The target is adenosylcobinamide kinase from Roseburia.

Target sequence: MEGRLELVIGGRAQGKSAYVKKKYPNAVCLDEKDLTEDGRLPVGDQTQDIILWDHFHLCVRNWQQAGMTMDEMQDRIEAICRACRHLVIISDEVGNGIVPLQKGDRVYRDLVGNLLIGIASKAERVDRIICQIPQQIK

Starting nanobody binder (each chain is numbered sequentially): DVQLVESGGGVVQPGGSLRLSCVASGYTVSYNSNGWYRQAPGKEREKVAHILITGRTDYADSAKGRFTISRDESKNTVYLQMNSLRPEDTAAYYCRAANALKSKVYWGQGTLVTVSS

Modelled complex:
């Protein structure tokens, strides 16, 4: 029916990946470079492994630059969530209150924010990492 | 190499029907989001329909109730069934594939649909 979904967010260089890897040392790591390889997931459809989806915000940037639409992005995220018994999504917070001057940068910021809102609503746990210190916010 | 080859366009009277086909090579249709877009002369290319990797479909308001997108995995083909055609449906229709894992979007060359009395 459903697996576990966790979301780990925070500013750049706050130790998000290190925190999650220490918590789940045997997890299989999937990042934006792995998602661009061969058009296939690097793990099987049914996996018992804990999957770390690192650099989610960079994956979103790649999707936007390729011209993907919001419904295509949301659907892929949903498919990955359903394929994993335990998925941990790791992302920078792109919307930090500074409004970018360029329209394209604002579109990207809003896109990541909207996707993270959807992920957070489905996640059973959300942590924000500040200087390697986790703060559970869900 | 990924290739998308459309067929099935032509001239039809208002109220008629056409079925567009998009045969894919170099990838598997079920691993990608697929869609049909159209562009009328002097207008921007617009979405007509998507069929997503989960099978969920989404339609532009102008297509809802008249057009149906589907896929056949055994033939690696995506279809657009167009019913109750109107002159404003006249456009070049393009097949699209979006591969989120490669972060790539692919387009076909297009097939022309003309709806005229």
């Amino acid at each position: 029916m459903e697996g576990r979904l966790e979301l780990v967010i925070g500013g750049r260089a706050q130790g998000k990946s290190a925190y999650v890897k220490k918590k789940y040392p045997n997890a299989v790591c999937l990042d934006e470079k792995d998602l661009t390889e061969d058009g296939r997931l690097p793990v099987g459809d049914q996996t018992q492994d804990i999957i770390l989806w690192d650099h989610f915000h960079l994956c979103v940037r790649n999707w936007q630059q390729a011209g993907m639409t919001m419904d295509e992005m949301q659907d892929r995220i949903e498919a990955i969530c359903r394929a994993c018994r335990h998925l941990v999504i790791i992302s920078d917070e792109v919307g930090n209150g500074i409004v970018p001057l360029q329209k394209g940068d604002r579109v990207y910021r809003d896109l990541v924010g909207n996707l993270l809102i959807g992920i957070a609503s489905k996640a059973e746990r959300v942590d924000r990492i500040i200087c390697q210190i986790p703060q559970q916010i869900k | 190499d990924v290739q998308l080859v459309e067929s099935g366009g032509g001239v039809v009277q208002p109220g008629g029907s056409l079925r567009l086909s998009c045969v894919a090579s170099g990838y598997t249709v079920s691993y990608n989001s697929n869609g049909w877009y159209r562009q009328a002369p002097g207008k921007e290319r617009e979405k007509v329909a998507h069929i997503l990797i989960t099978g969920r479909t989404d339609y532009a308001d102008s297509a809802k109730g008249r057009f149906t997108i589907s896929r056949d995995e055994s033939k690696n083909t995506v279809y657009l069934q167009m019913n109750s055609l109107r002159p404003e449906d006249t456009a070049a229709y393009y097949c699209r594939a979006a591969n989120a894992l490669k972060s790539k979007v692919y387009w076909g060359q297009g097939t022309l649909v003309t709806v005229s009395s």

All structures and effects described here are computed, and none has been measured in an experiment.

## Step 1

How would you characterise the effect of the binder mutations L52→R + L101→I on binding?

Result: Very unfavourable; predicted binding suffers greatly. In the starting design, L52 in CDR2 lies against target D71, E72 and D75, while L101 in CDR3 meets target L35, G39, R40, L41 and R76. The variant cannot be placed reliably, so its contacts are unknown. The starting design remains the baseline.

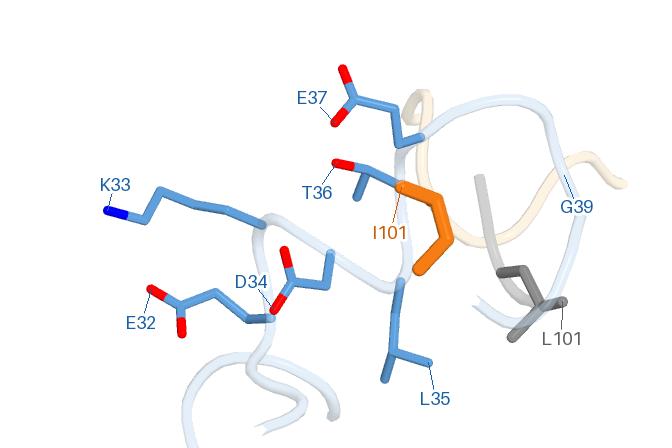
L101→I laid onto the baseline pose near target L35, T36 and G39, with the old side chain gray, the new one orange and target residues blue. The close-ups each come from a single predicted structure, whose polar contacts are dashed; the text goes by what most predictions agree on, which may be fewer bonds.

## Step 2

Would L52→K + A100→I + L101→I make a stronger or a weaker candidate?

Result: Much weaker, the prediction suggests. Binder A100 in CDR3 nestles against target W63, M68 and R76, and its backbone hydrogen-bonds to W63. Isoleucine may crowd this spot, but with three mutations and no dependable structure, the cause stays open.

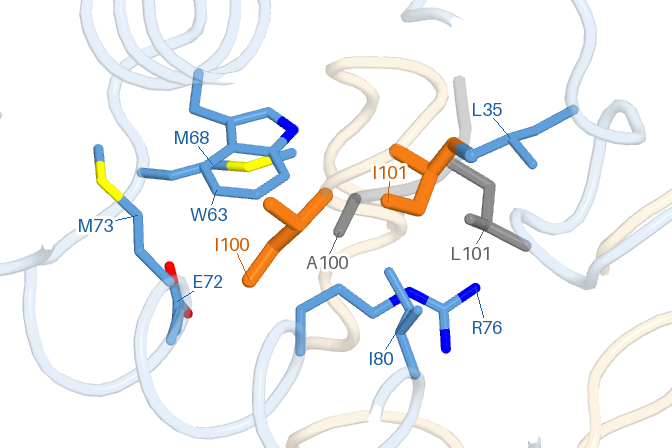
L101→I and A100→I near target L35, W63, M68 and R76.

## Step 3

Does S103→H improve or worsen binding?

Result: It is predicted to worsen it. Binder S103 in CDR3 touches target N62. Histidine keeps that contact and adds a hydrogen bond to the same residue, so the contacts do not explain the loss.

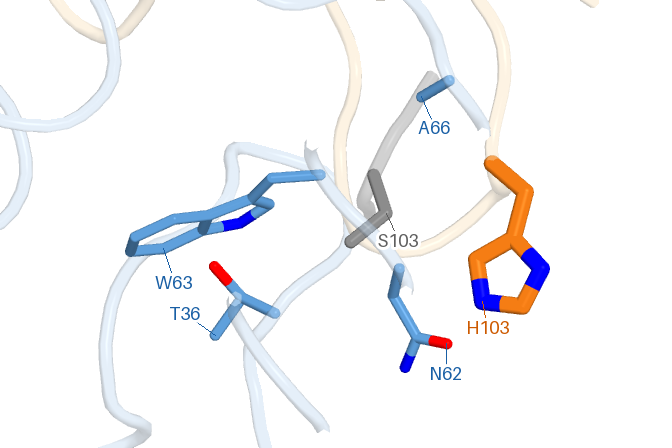
S103→H beside target N62, W63 and A66.

## Step 4

What is the effect of Y31→R + K102→E on binding?

Result: Favourable; predicted binding improves, and both mutations enter the baseline. Binder position 31 in CDR1 keeps its backbone hydrogen bond to target R76. In CDR3, K102 only grazes a target loop, whereas E102 rests against that loop's E37 despite their shared negative charge. Binder L101 also loses contact with target R40. These changes offer no clear reason for the gain, and neither mutation can be credited alone.

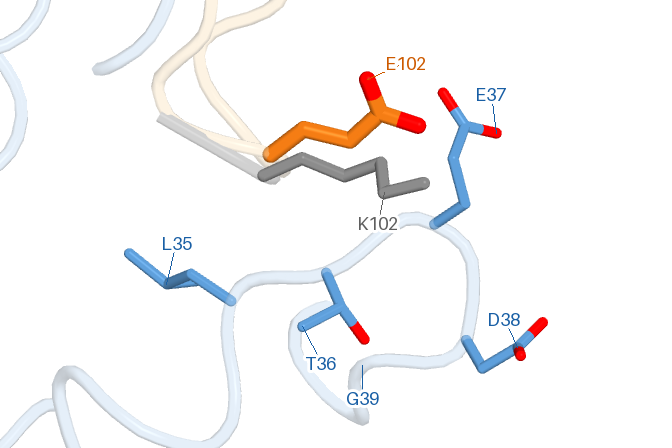
K102→E beside the target loop from L35 to G39.

## Step 5

Would the L101→I variant be a stronger or a weaker candidate?

Result: Neither; it is modelled as about equivalent, so L101 stays. Both side chains contact target L35 and R76. I101 also reaches target G39 and forms a hydrogen bond between its backbone and that of target T36, with no evident benefit. This tolerance suggests that L52→R is the main problem in step 1, although the baseline differs.

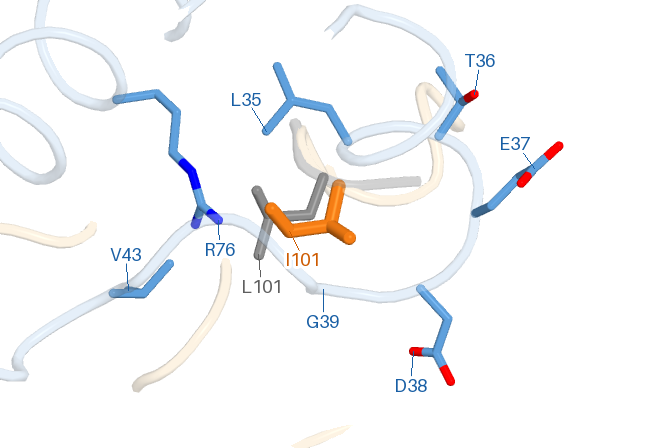
L101→I near target L35, T36, G39 and R76.

## Step 6

Can you tell whether T54→S improves or worsens binding?

Result: It worsens predicted binding. Binder T54 in CDR2 hydrogen-bonds to target D75 through both backbone and side chain, and also packs against it. Serine preserves the bonds but loses the packing, which suggests that threonine's methyl group contributes to the fit.

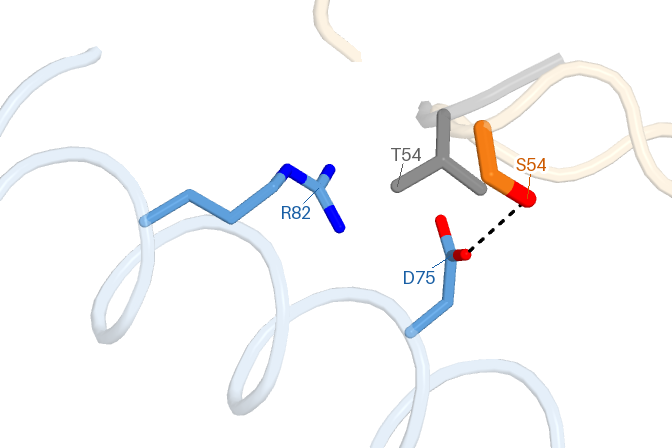
T54→S beside target D75 and R82.

## Step 7

How would you characterise the effect of A100→P?

Result: Very unfavourable; computed binding falls sharply, and no reliable pose emerges. Proline has no backbone NH and restricts the shape of a loop. It may therefore disrupt the backbone hydrogen bond from binder A100 to target W63, along with the fit against target M68 and R76.

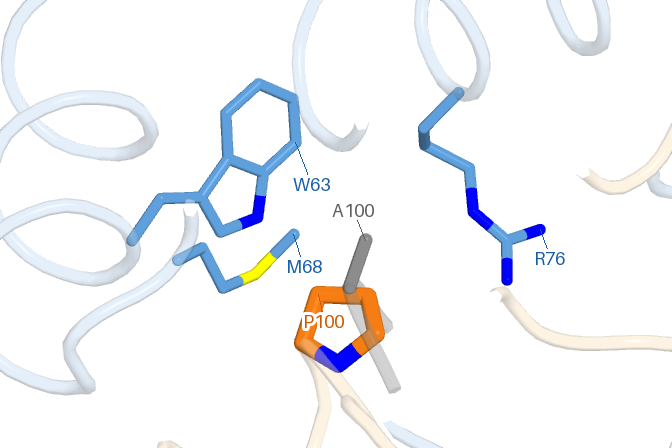
A100→P laid onto the baseline pose beside target W63, M68 and R76.

## Step 8

Would S103→F make a stronger or a weaker candidate?

Result: Stronger, by prediction, and F103 joins the baseline. Serine touches only target N62, whereas phenylalanine spans target E32, L35, C59, N62 and W63. The broad ring probably buries a partly hydrophobic patch that serine and the smaller, more polar histidine ring leave uncovered. Elsewhere, binder I53 gains contact with target A79.

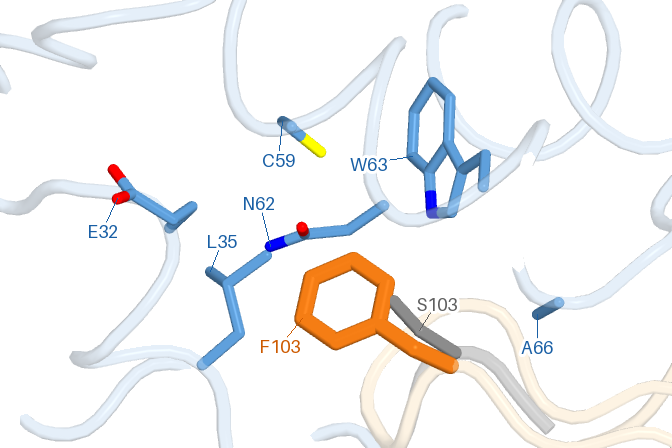
S103→F among target E32, L35, C59, N62 and W63.

## Step 9

Does S33→P + L52→K + T54→Y improve or worsen binding?

Result: It greatly worsens predicted binding. All three binder positions face an acidic target helix: S33 meets its E72, L52 covers its D71, E72 and D75, and T54 bonds to its D75. Lysine might seem to suit these charges, yet the variant finds no convincing placement, and any of the mutations could be responsible.

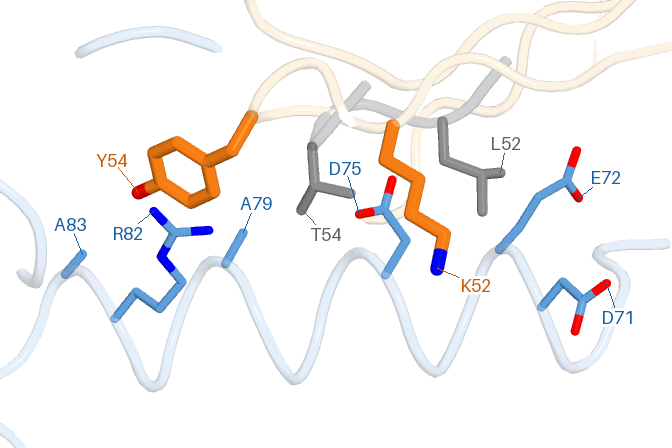
T54→Y and L52→K near target D71, E72, D75 and R82.

## Step 10

What effect does R56→P + F103→I have on binding?

Result: A very unfavourable one; modelled binding suffers badly. Binder R56 in CDR2 forms salt bridges with target D75 and E78, while proline merely brushes D75. I103 keeps target N62 and W63 but loses E32, L35 and C59. Both the missing charge and the reduced coverage plausibly contribute.

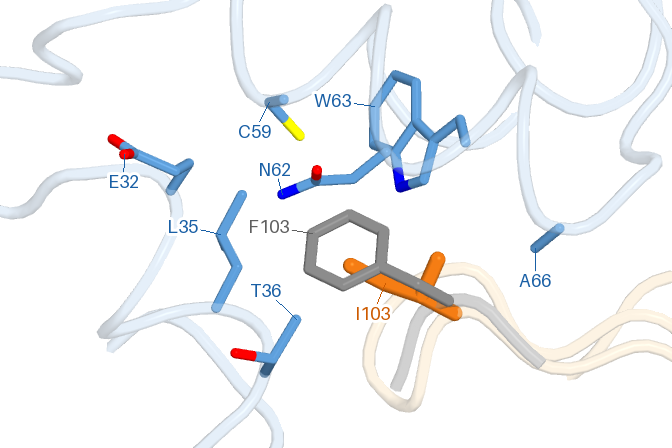
F103→I among target E32, L35, C59, N62 and W63.

## Step 11

Would N99→L + E102→L + F103→S give a stronger or a weaker candidate?

Result: Far weaker, as modelled. Binder position 99 loses its faint contact with target M68, and L102 settles against target E37. Serine at 103 shrinks the ring's broad footprint to target N62 alone. That reversal of step 8 probably accounts for at least part of the loss.

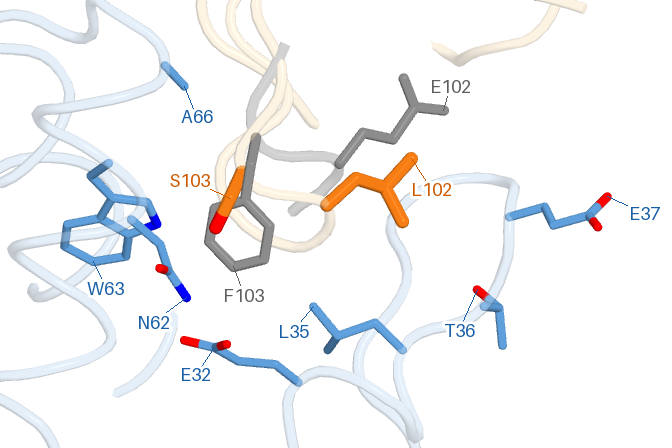
F103→S and E102→L near target L35, E37, N62 and W63.

## Step 12

Can you tell whether I53→Y + V105→I improves or worsens binding?

Result: Neither; the prediction looks neutral, and the baseline is unchanged. Binder Y53 keeps isoleucine's backbone hydrogen bond to target D75 and its contacts with R76 and A79. I105 sits more firmly against target G67 and M68 than valine does, and binder T54 gains target A79. The extra bulk seems to be accommodated without net benefit.

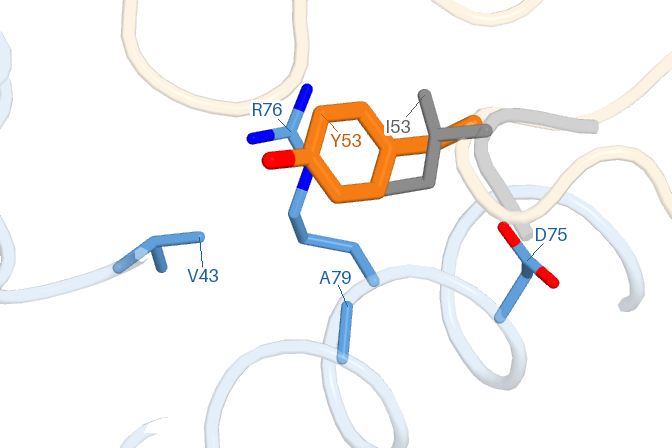
I53→Y near target D75, R76 and A79.

## Step 13

How would you characterise the effect of A100→V + F103→Y + V105→M?

Result: Very unfavourable; predicted binding drops steeply. Binder V100 loses the backbone hydrogen bond to target W63 and the contact with M68, perhaps because its branched side chain shifts the loop. Y103 bonds to the backbone of target E32 but packs against only N62 and W63, while M105 meets target A66 and G67. Binder R31 gains a salt bridge with target D38, and binder I53 loses target A79. No single cause is isolated.

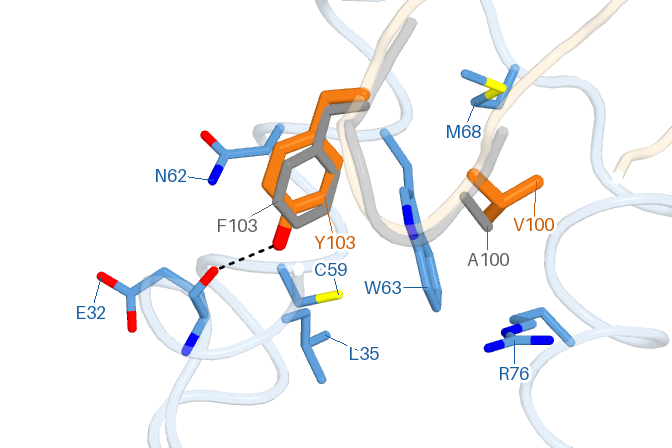
F103→Y and A100→V near target E32, N62, W63, M68 and R76.

## Step 14

Would R31→K + H50→Q + L52→F be a stronger or a weaker candidate?

Result: Weaker, the computation suggests. Binder K31 keeps the backbone hydrogen bond to target R76. Q50 trades histidine's bond to target D71 and packing against T69 and E72 for a bond to E72, while F52 loses target E72. Despite some new contacts elsewhere, binder S33 and T54 lose packing, and R56 loses its salt bridge with target D75. Together, the mutations seem to unsettle the fit along the acidic helix.

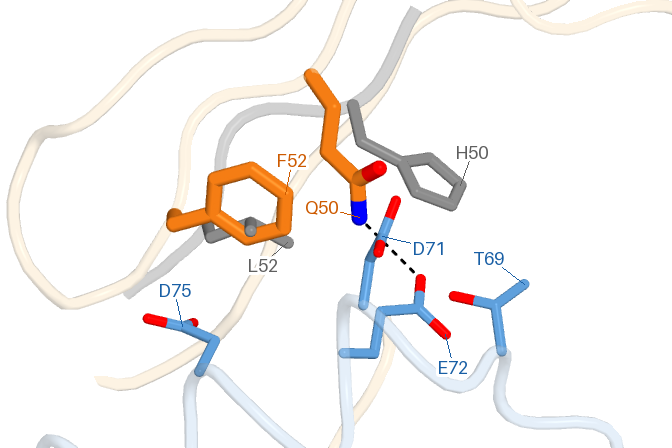
L52→F and H50→Q beside target T69, D71, E72 and D75.

## Step 15

Does T57→L + A100→S + F103→Y improve or worsen binding?

Result: It improves predicted binding, and all three mutations enter the baseline. Binder S100 keeps alanine's contacts, including the backbone bond to target W63, and adds a hydrogen bond to target R76. Y103 bonds to the backbone of target E32 and retains the ring's contacts except L35. Neither residue at binder position 57 touches the target steadily.

Elsewhere, binder T54 gains target A79 and R82, and binder A98 gains target M68, while binder I53 and R56 lose target A79 and E78, respectively. The two new hydroxyls plausibly help, though neither is tested alone.

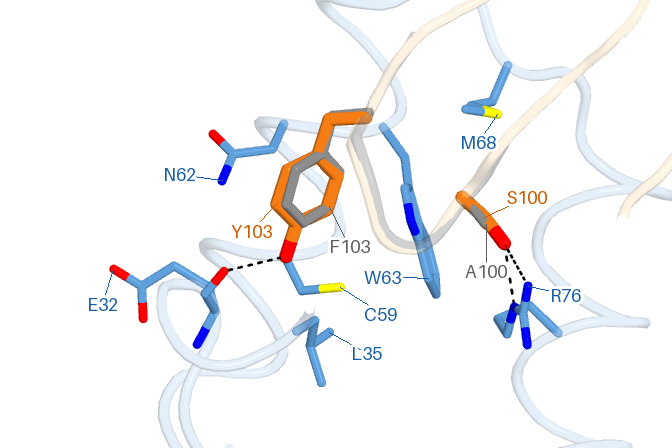
F103→Y and A100→S near target E32, C59, W63, M68 and R76.

## Step 16

What is the effect of A98→S + N99→L + S100→T on binding?

Result: Very unfavourable; binding is expected to suffer greatly. Binder S98 exchanges contact with target M68 for a backbone bond to target R76, which L99 only skims. T100 still bonds to target R76 but loses the backbone bond to W63. Binder Y103 gains target L35, while binder L101 loses target G39 and R40. Threonine branches as valine does, so crowding at 100 is a plausible, unproven cause.

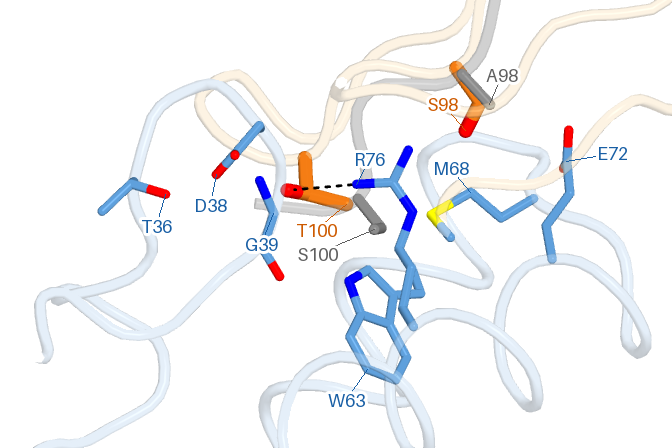
S100→T and A98→S near target W63, M68, E72 and R76.

## What the target wants

The best design comes from step 15 and is predicted to bind far better than the start. It carries Y31→R + T57→L + A100→S + K102→E + S103→Y.

Final sequence: DVQLVESGGGVVQPGGSLRLSCVASGYTVSRNSNGWYRQAPGKEREKVAHILITGRLDYADSAKGRFTISRDESKNTVYLQMNSLRPEDTAAYYCRAANSLEYKVYWGQGTLVTVSS

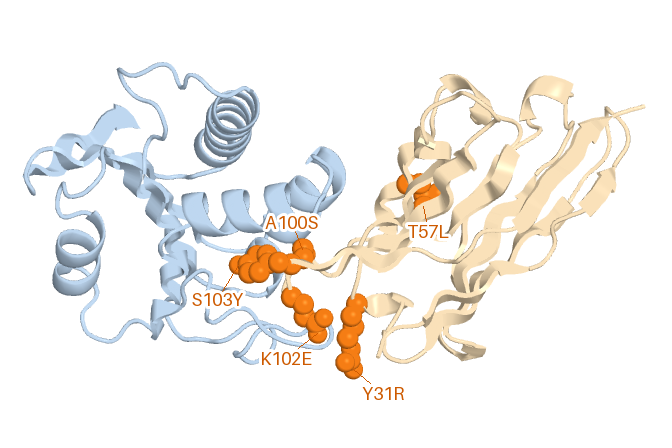
The final complex, with the target pale blue, the binder pale orange and side chains that differ from the start as orange spheres.

In CDR3, the predictions favour phenylalanine or tyrosine at 103 to cover target E32, C59, N62 and W63. They favour a small alanine or serine at 100, preserving the backbone bond to target W63, and accept leucine or isoleucine at 101 against target L35 and R76.

Along the target's acidic helix, they favour keeping binder H50 for its hydrogen bond, L52 for packing, T54 for both, and R56 for its positive charge. Binder K47 and R96 form salt bridges with target D71 and E72, respectively, though neither is varied.

The predictions argue against serine at binder position 54, histidine or serine at 103, and proline at 100. On the less direct evidence of combined mutations, they also discourage branched side chains at 100 and positive ones at 52.